The starting design was a nanobody modelled against an N-acetyltransferase from Actinomycetota, possibly one domain of a larger protein.

Target: MASGRPSGARSTAPEERSPVESNPSSVVLETDRLVLRTLVPADLDALAALYADPEVRRYFPDGTRTRKETREELDWIIDVYYGRYGYGLWATVLKETGAFIGRCGLLPWEIEGRTEVEVAYLLDRSHWGRGLATEAARAIAGHAFATLPVDRLICLIDPENSASRNVATRLGMSLLWKDYVDEYGTCDVYALPRDGVLL

Starting nanobody: QVQLVESGGGLVQPGGSLRLSCVASGFSSSYFSSNWFRQAPGKEREFVAGVRAKDGSTYYADSVKGRFTVSRDDAKNTVYLQMNSLKPEDTGVYYCKRERRSPGMFLWGQGTQVTVSS

Structure prediction before any mutation:
């Protein structure tokens, strides 16, 4: 089981998109207030600031990340997730300001011999409490069902992370497994079947 | 290219030994746990042994404890499985998995065949 549990709808400081990037980010989806676009190497400083915040990482068993560790994750997202799966974690940008406010998207998992796709959301702390994680997650779920041959989506949530659970509940997810245990600890697994999407 | 490649499998007599290697390329495996799994024909893939990313501690399935040793060489981005006192029950395809929890990131190798028979 995963340290990759979506943790808190709350997240850290934004960063601006580089206008001169030669392999520009691709917009994956938009919501009323957000643009979700592919991450690019120029996003490293913003992602590193997000991952260095202990409150943002509160429910992640491995804690905060250094800049070097964040670069390794960013390279993985670009090379492995985008390259092999065609999805992954996306830069989450607030339309009003153009600021990078978090990363949200889709992660592949293998759980109990079954391939699953997780809806993941993480925003900087200054943007918590505004419904933005739910807005992103809802759009991501719709995108996933429109583009992937999956019969359901999951969230892996620390039992004490009520904010993340509330997002999953607002999506219409139901508890699939309570206290699922792996070598990394305990999480609750929520699921949303394809025909259960609340648009 | 990001990949994991297992090697070192083969045919061995009961009581013999093999050493499997799992080489990661195209990424730094800092903060990845490294786990070995195996799958016998007609059975589900099962855990064998692992090395935790956090502290380098090792852990083993009961069926292999005392006979198998997992180790890693960070400079070579390689994880090893030393298998001693092999039994026919150890026969299967051995897979290396590297995984990290935050966010969830994982990669499987393609596997290497181990056959223990007289």
């Amino acid at each position: 089981m995963a340290s990759g549990r979506p943790s808190g709808a709350r997240s850290t400081a934004p960063e601006e998109r580089s206008p001169v990037e030669s392999n520009p980010s691709s917009v994956v989806l938009e919501t009323d207030r957000l643009v979700l676009r592919t991450l690019v190497p120029a996003d490293l400083d913003a992602l590193a600031a997000l991952y260095a915040d202990p409150e943002v990482r509160r429910y992640f068993p491995d804690g905060t990340r250094t800049r070097k560790e964040t670069r390794e994750e960013l390279d993985w997202i670009i090379d492995v997730y985008y390259g092999r799966y065609g999805y992954g974690l996306w830069a989450t940008v607030l339309k009003e300001t153009g600021a990078f406010i978090g990363r949200c998207g889709l992660l592949p998992w293998e759980i109990e011999g079954r391939t699953e796709v997780e809806v993941a959301y993480l925003l900087d702390r200054s943007h918590w409490g505004r419904g933005l994680a739910t807005e992103a997650a809802r759009a991501i779920a719709g995108h996933a069902f429109a583009t992937l041959p999956v019969d359901r989506l999951i969230c892996l949530i620390d039992p004490e992370n009520s904010a993340s659970r509330n997002v999953a509940t607002r999506l219409g997810m139901s508890l699939l497994w309570k206290d699922y245990v792996d070598e990394y600890g305990t999480c609750d697994v929520y699921a949303l079947p394809r025909d259960g999407v609340l648009l | 290219q990001v990949q994991l490649v297992e090697s070192g499998g083969g045919l061995v007599q009961p009581g013999g030994s093999l050493r499997l290697s799992c080489v990661a390329s195209g990424f730094s495996s800092s903060y990845f746990s490294s786990n070995w799994f195996r799958q016998a024909p007609g059975k589900e893939r099962e855990f064998v042994a692992g090395v935790r990313a956090k502290d380098g501690s090792t852990y083993y399935a009961d069926s292999v404890k005392g006979r198998f040793t997992v180790s890693r060489d960070d400079a070579k981005n390689t994880v090893y499985l030393q298998m001693n006192s092999l039994k026919p029950e150890d026969t299967g395809v051995y897979y290396c998995k590297r995984e990290r929890r935050s966010p969830g990131m994982f990669l499987w190798g393609q596997g290497t065949q181990v056959t223990v028979s007289s």

Numbering is sequential along each chain, with no antibody scheme. Nothing was measured in a lab: both structures and outcomes were computed.

The binder's Val2, Phe27, Phe32, Met105 and Leu107 gathered around Trp76 on a target helix. CDR3 also reached the target's loops at Asp62, Arg65 and Tyr184 and its strand at Pro108 and Trp109. Each round modified the reference, meaning the best design so far.

Round 1 tried Phe32Leu/Ser33Phe in CDR1. Phe32 had rested on target Trp76, and Ser33 had hydrogen-bonded to target Tyr184. The prediction was that this binder should bind less avidly than the reference. It had no reliable pose, so the contacts could not say which substitution was responsible.

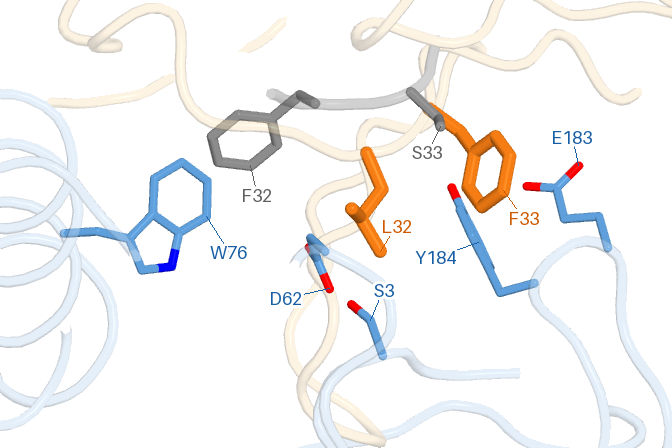
Phe32Leu/Ser33Phe laid onto the earlier pose near target Trp76 and Tyr184, with old side chains gray, new ones orange and target residues blue. In every panel, a dashed line is a polar contact in that particular model; the text follows the consensus of the predictions, so the two can differ.

Round 2 tested Tyr31Thr/Gly104Pro. Tyr31 had no steady contact, while Gly104 made a backbone hydrogen bond to target Tyr81. With this pair, the complex was predicted to form far more readily, and it became the reference. The pose shifted, and Pro104 kept the bond while packing on target Leu107 and Trp109. Thr31 made no steady contact. Proline plausibly filled a hydrophobic spot and stiffened CDR3, though this round did not separate the substitutions.

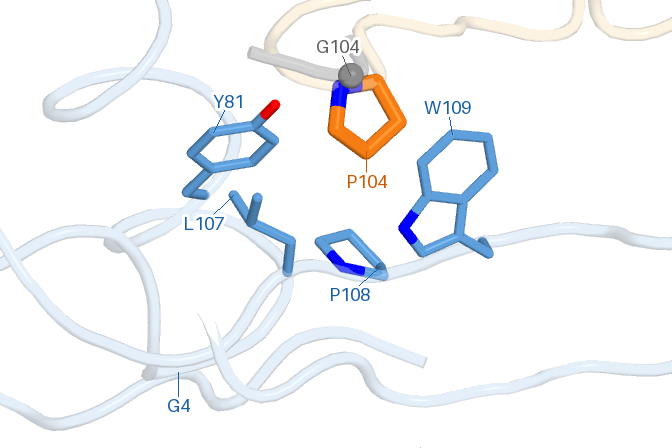
Gly104Pro beside target Tyr81, Leu107 and Trp109.

Round 3 brought Phe27Asp/Arg100Ser. Phe27 had packed on target Trp76, and Arg100 had sat near the like charge of target Arg65. In the model, this binder bound less avidly. Ser100 hydrogen-bonded to Arg65, but Asp27 found no partner, and the shifted pose lost contacts with target Val80 and Glu110. Any relief of repulsion may have been outweighed by trading an aromatic ring for an acid beside an acidic helix.

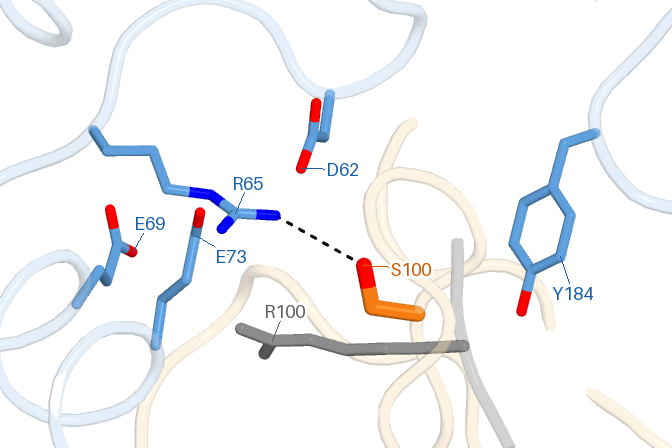
Arg100Ser near target Arg65, Glu69 and Glu73.

Round 4 combined Ser33Phe/Phe106Thr. Ser33 had hydrogen-bonded to target Glu183 and Tyr184, and Phe106 had covered target Pro108, Trp109 and Glu110. The variant was expected to show much weaker binding. In a shifted pose, Phe33 leaned on Tyr184 without those bonds, and Thr106 merely grazed target Trp76. Losing either the polar bonds or the cover over the strand could explain it.

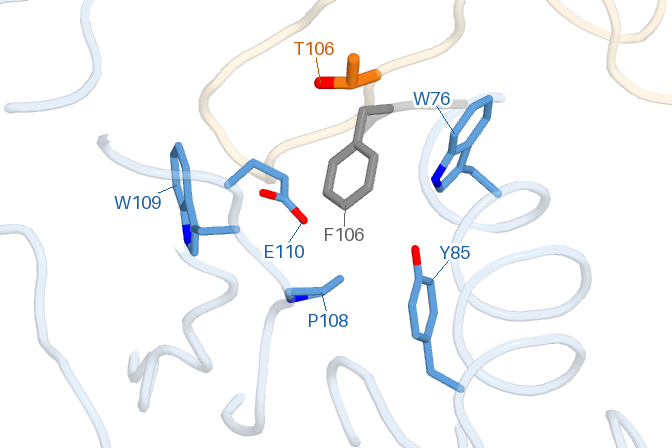
Phe106Thr with target Trp76, Pro108, Trp109 and Glu110.

Round 5 made Ser33Asn/Pro104Gly, changing the same serine and the proline that lay against target Leu107 and Trp109. With these installed, the nanobody was predicted to be a far inferior binder. Asn33 still bonded to target Tyr184 and Gly104 to target Tyr81, but the proline's packing vanished. That seemed the likelier cause, and new contacts from binder Arg100 and Met105 did not compensate.

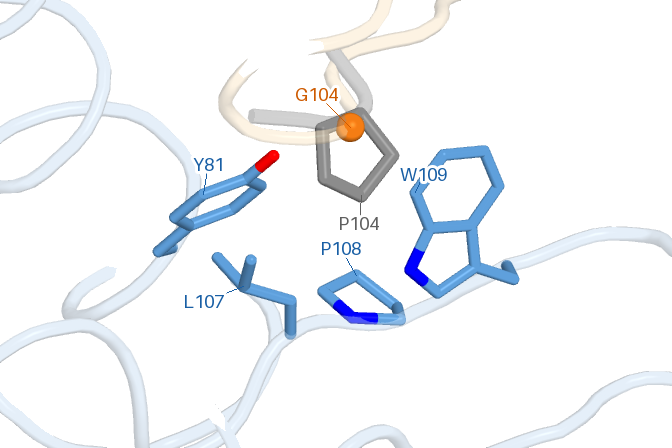
Pro104Gly near target Tyr81, Leu107 and Trp109.

Round 6 tested Ser102Asn alone. The serine had touched target Phe60 and bonded through its backbone to target Arg65. Per the model, the substitution probably boosted affinity, and it was carried forward. Asn102 retained both contacts, added a backbone bond to target Arg57, and packed on and hydrogen-bonded to target Asp62. Its slightly longer amide side chain apparently fitted this polar loop well.

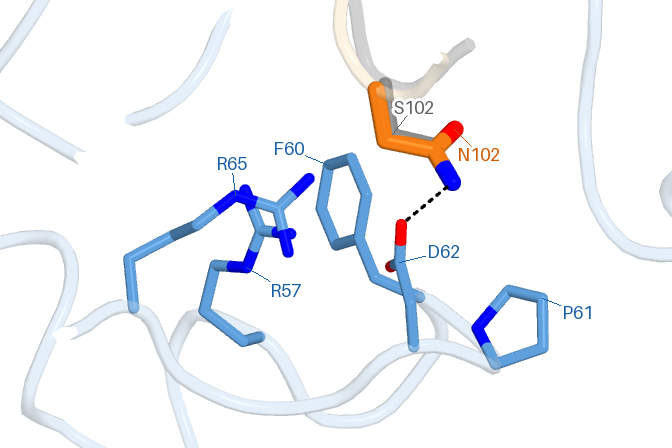
Ser102Asn among target Arg57, Phe60, Asp62 and Arg65.

Round 7 applied Pro104Gly by itself, at the residue packing on target Leu107 and Trp109. By prediction, this binder should bind far less avidly than the reference. Gly104 kept only the backbone bond to target Tyr81, and the pose moved, breaking bonds from binder Thr31 and Arg100 to target Glu72. This isolated the proline's value, which probably came from both packing and loop rigidity.

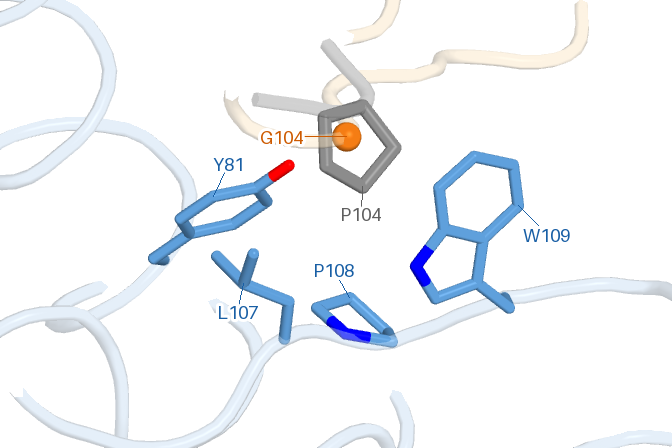
Pro104Gly with target Tyr81, Leu107, Pro108 and Trp109.

Round 8 paired Ser33Ile/Lys97Arg. By then Ser33 only brushed target Tyr184, and Lys97 only brushed target Glu110. The complex was predicted to form less readily. Neither new residue held a steady contact, and binder Phe106 came off Glu110. Such small changes did not clearly explain the result.

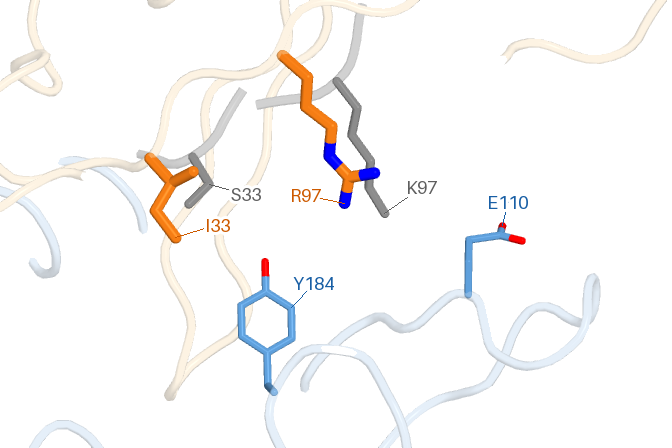
Ser33Ile/Lys97Arg near target Glu110 and Tyr184.

Round 9 introduced Ser28Glu/Thr31Asp. Ser28 had lightly touched target Glu72, and Thr31 had hydrogen-bonded to it. The model suggested this binder might well bind about as before, and the reference stayed. Glu28 packed on Glu72, while Asp31 lost its contact and binder Arg100 lost its salt bridge there. In the shifted pose, binder Arg52 and Lys97 formed salt bridges with target Glu183 and Glu110, respectively, perhaps offsetting the losses.

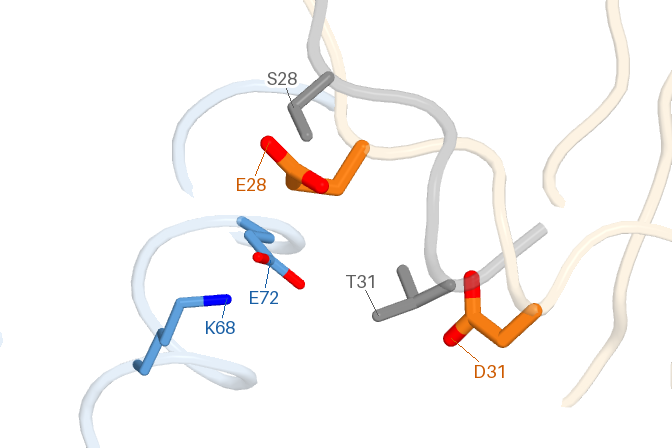
Ser28Glu/Thr31Asp near target Lys68 and Glu72.

Round 10 tried Met105Trp, where the methionine had nestled against target Glu73 and Trp76. The variant was expected to show far weaker binding than the reference. No dependable pose emerged. Presumably a bulky, rigid indole could not fit where a slim, flexible chain had lain along the helix.

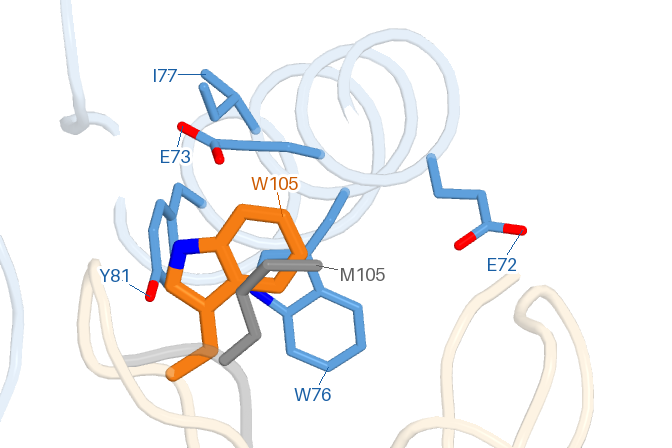
Met105Trp beside target Glu73, Trp76 and Tyr81.

Round 11 tested Phe27Ser, replacing a ring that rested on target Trp76. With it installed, the nanobody was predicted to be an inferior binder. The pose shifted, Ser27 lay against target Glu72, and binder Val2 moved onto Trp76 from target Val80 and Arg84. Like round 3, this suggested that a small polar residue could not replace the aromatic packing.

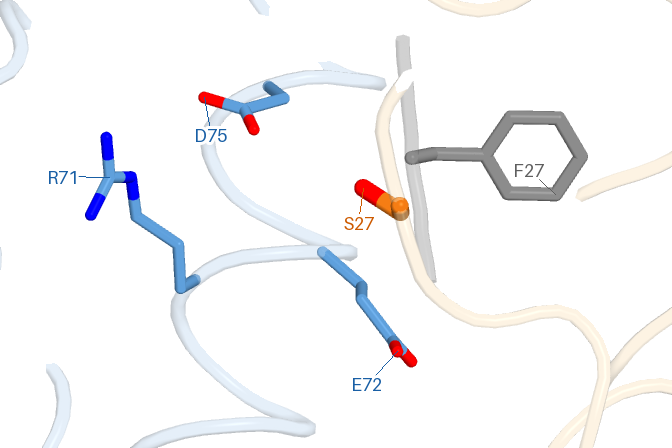
Phe27Ser, with the old binder laid onto the new pose, near target Arg71, Glu72 and Asp75.

Round 12 made Ser29Leu, at a CDR1 position with no steady target contact. Per the model, it probably raised affinity, and it joined the reference. Leu29 packed on target Trp76, and as the pose shifted, binder Phe27 gained target Asp75 and Asp79 while Val2 bonded to Asp79 through its backbone. Burying more of the tryptophan likely outweighed contacts lost elsewhere, including Arg100's salt bridge to target Glu72.

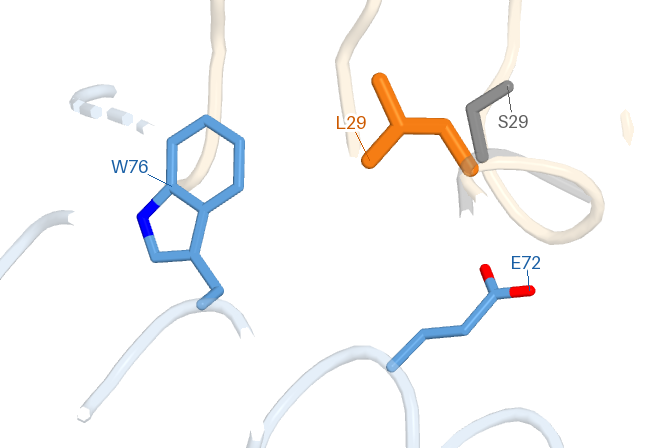
Ser29Leu, with the old binder laid onto the new pose, near target Glu72 and Trp76.

Round 13 combined Arg52Tyr/Arg101Lys. Arg52, in CDR2, had no steady contact. Arg101 had packed on target Tyr184 and bonded to target Arg65 and the backbone of Glu183. The computed verdict was that this binder should bind far less avidly. Tyr52 found no partner, Lys101 lost the Glu183 bond, and the shifted pose pulled binder Val2 and Phe27 off target Asp79. Neither substitution could be blamed alone.

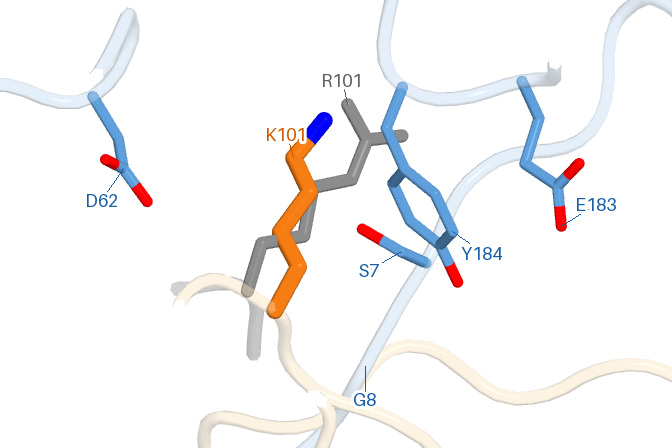
Arg101Lys near target Asp62, Glu183 and Tyr184.

Round 14 tried Asn102Gln/Pro104Gln. Asn102 had engaged the target loop around Asp62, and Pro104 had sat on target Leu107 and Trp109. The complex was predicted to form far less readily. The model could not place this binder with confidence. Removing the proline may have sufficed, given round 7, so the effect of Gln102 remained unknown.

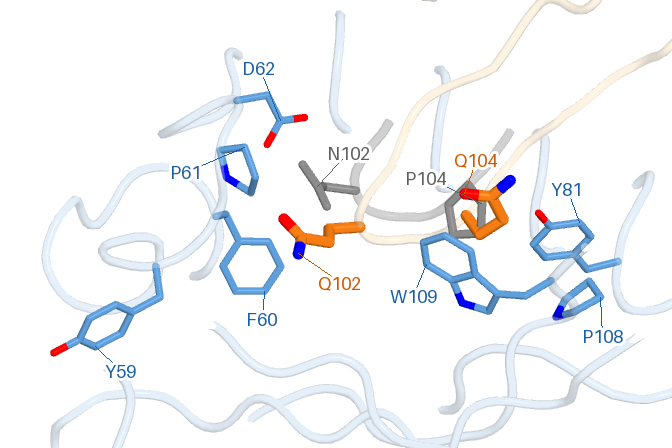
Asn102Gln/Pro104Gln near target Phe60, Asp62, Tyr81 and Trp109.

Round 15 brought Gly26Leu/Arg101Phe. Gly26 had no steady contact, and Arg101 still touched target Arg65, Glu183 and Tyr184. The model indicated that this binder might well bind more avidly, and both substitutions were kept. Leu26 only skimmed target Asp79. Phe101 gave up the Glu183 bond but retained its backbone bond to Arg65 and its packing on Tyr184. That Glu183 bond thus looked dispensable. A flat ring may suit the tyrosine, although the credit could not be divided.

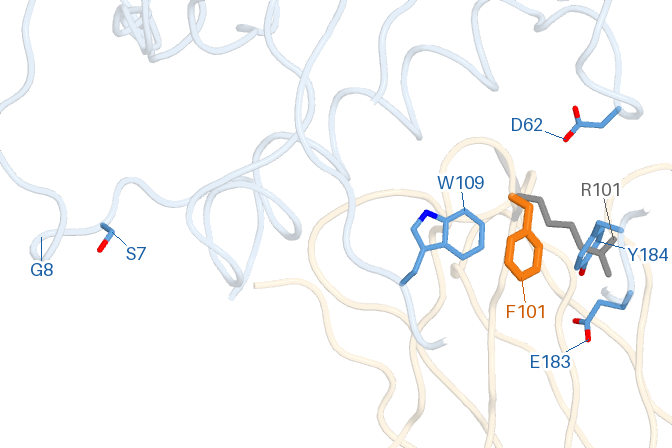
Arg101Phe near target Asp62, Trp109, Glu183 and Tyr184.

Round 16 tested Leu107Ser in the binder, whose leucine had packed on target Trp76. The variant was expected to show much weaker binding. Ser107 made only glancing contact with Trp76 and target Arg84, and binder Val2 and Phe27 lost their hold on target Asp79. The leucine probably supported the whole hydrophobic cluster.

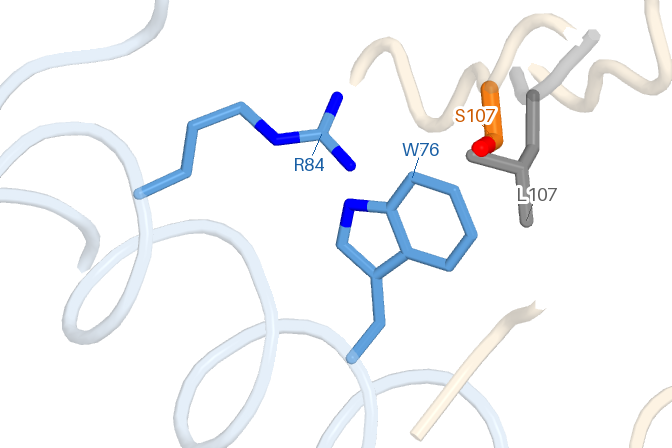
Binder Leu107Ser near target Trp76 and Arg84.

Round 17 made Leu29Val, at another residue lying on target Trp76. With valine installed, the nanobody was predicted to be a far inferior binder. Val29 had no steady contact, and the pose shifted, with Phe27 leaving target Asp79 for Glu72. Hydrophobicity alone seemed insufficient, since valine, like the original serine, apparently lacked leucine's reach.

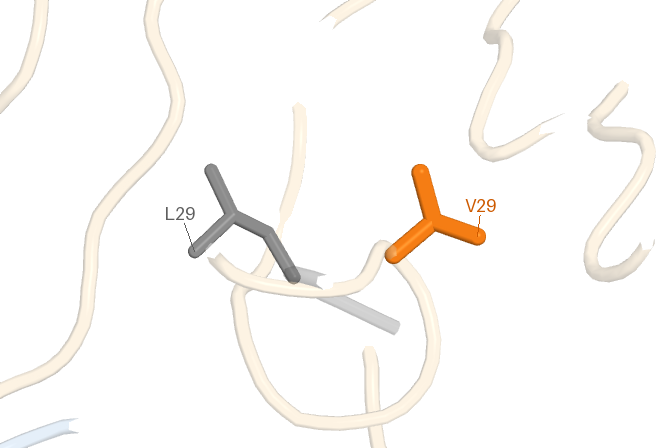
Leu29Val, with the old binder laid onto the new pose and no target residue close enough to draw.

Round 18 tried Ser28Lys, where the serine had hydrogen-bonded to target Glu72. Per the model, it probably lowered affinity sharply. Despite its opposite charge, Lys28 scarcely met Glu72, and binder Pro103 lost its packing on target Tyr81. A short hydroxyl may have been better placed, though the contacts only partly explained so large an effect.

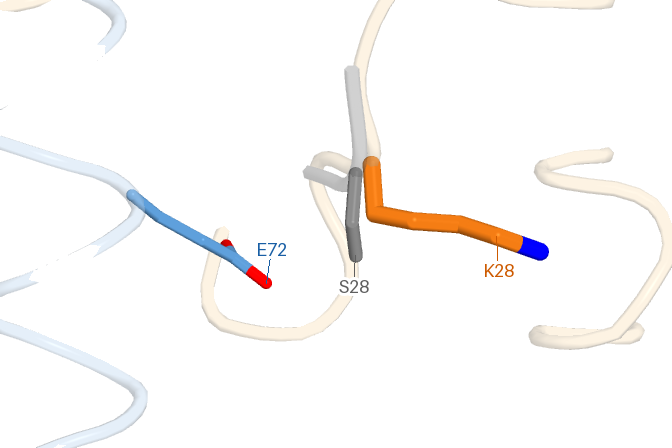
Ser28Lys beside target Glu72.

The best design overall came from round 15 and carried Gly26Leu/Ser29Leu/Tyr31Thr/Arg101Phe/Ser102Asn/Gly104Pro. It had a confidently modelled interface and was predicted to bind far better than the start.

Final nanobody: QVQLVESGGGLVQPGGSLRLSCVASLFSLSTFSSNWFRQAPGKEREFVAGVRAKDGSTYYADSVKGRFTVSRDDAKNTVYLQMNSLKPEDTGVYYCKRERFNPPMFLWGQGTQVTVSS

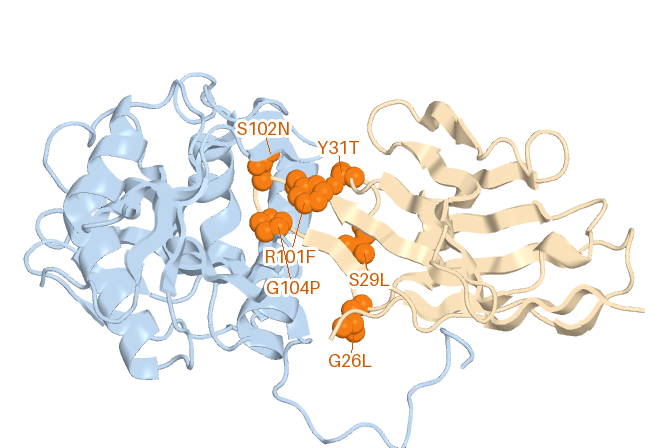
The final complex, with the target pale blue, the binder pale orange and side chains differing from the start as orange spheres.

The predictions favored, above all, a hydrophobic cluster around target Trp76: an aromatic ring at binder position 27, leucines at 29 and 107, and flexible methionine at 105, with Phe32 alongside. In CDR3, they favored proline at 104 against target Leu107 and Trp109, and asparagine at 102 for the Asp62 loop. Phenylalanine at 101, on target Tyr184, was supported only together with Leu26. Small hydroxyl residues at 28, 30 and 31 bonded to target Glu72 in the final model, although an acidic pair at 28 and 31 was tolerated in an earlier pose.

The predictions argued against shrinking the side chains around Trp76, putting tryptophan at 105, removing Pro104, or adding lysine at 28 just because a glutamate lay nearby. Replacing Ser33 or Phe106 also fared poorly, but only in combinations, so those cautions were less certain.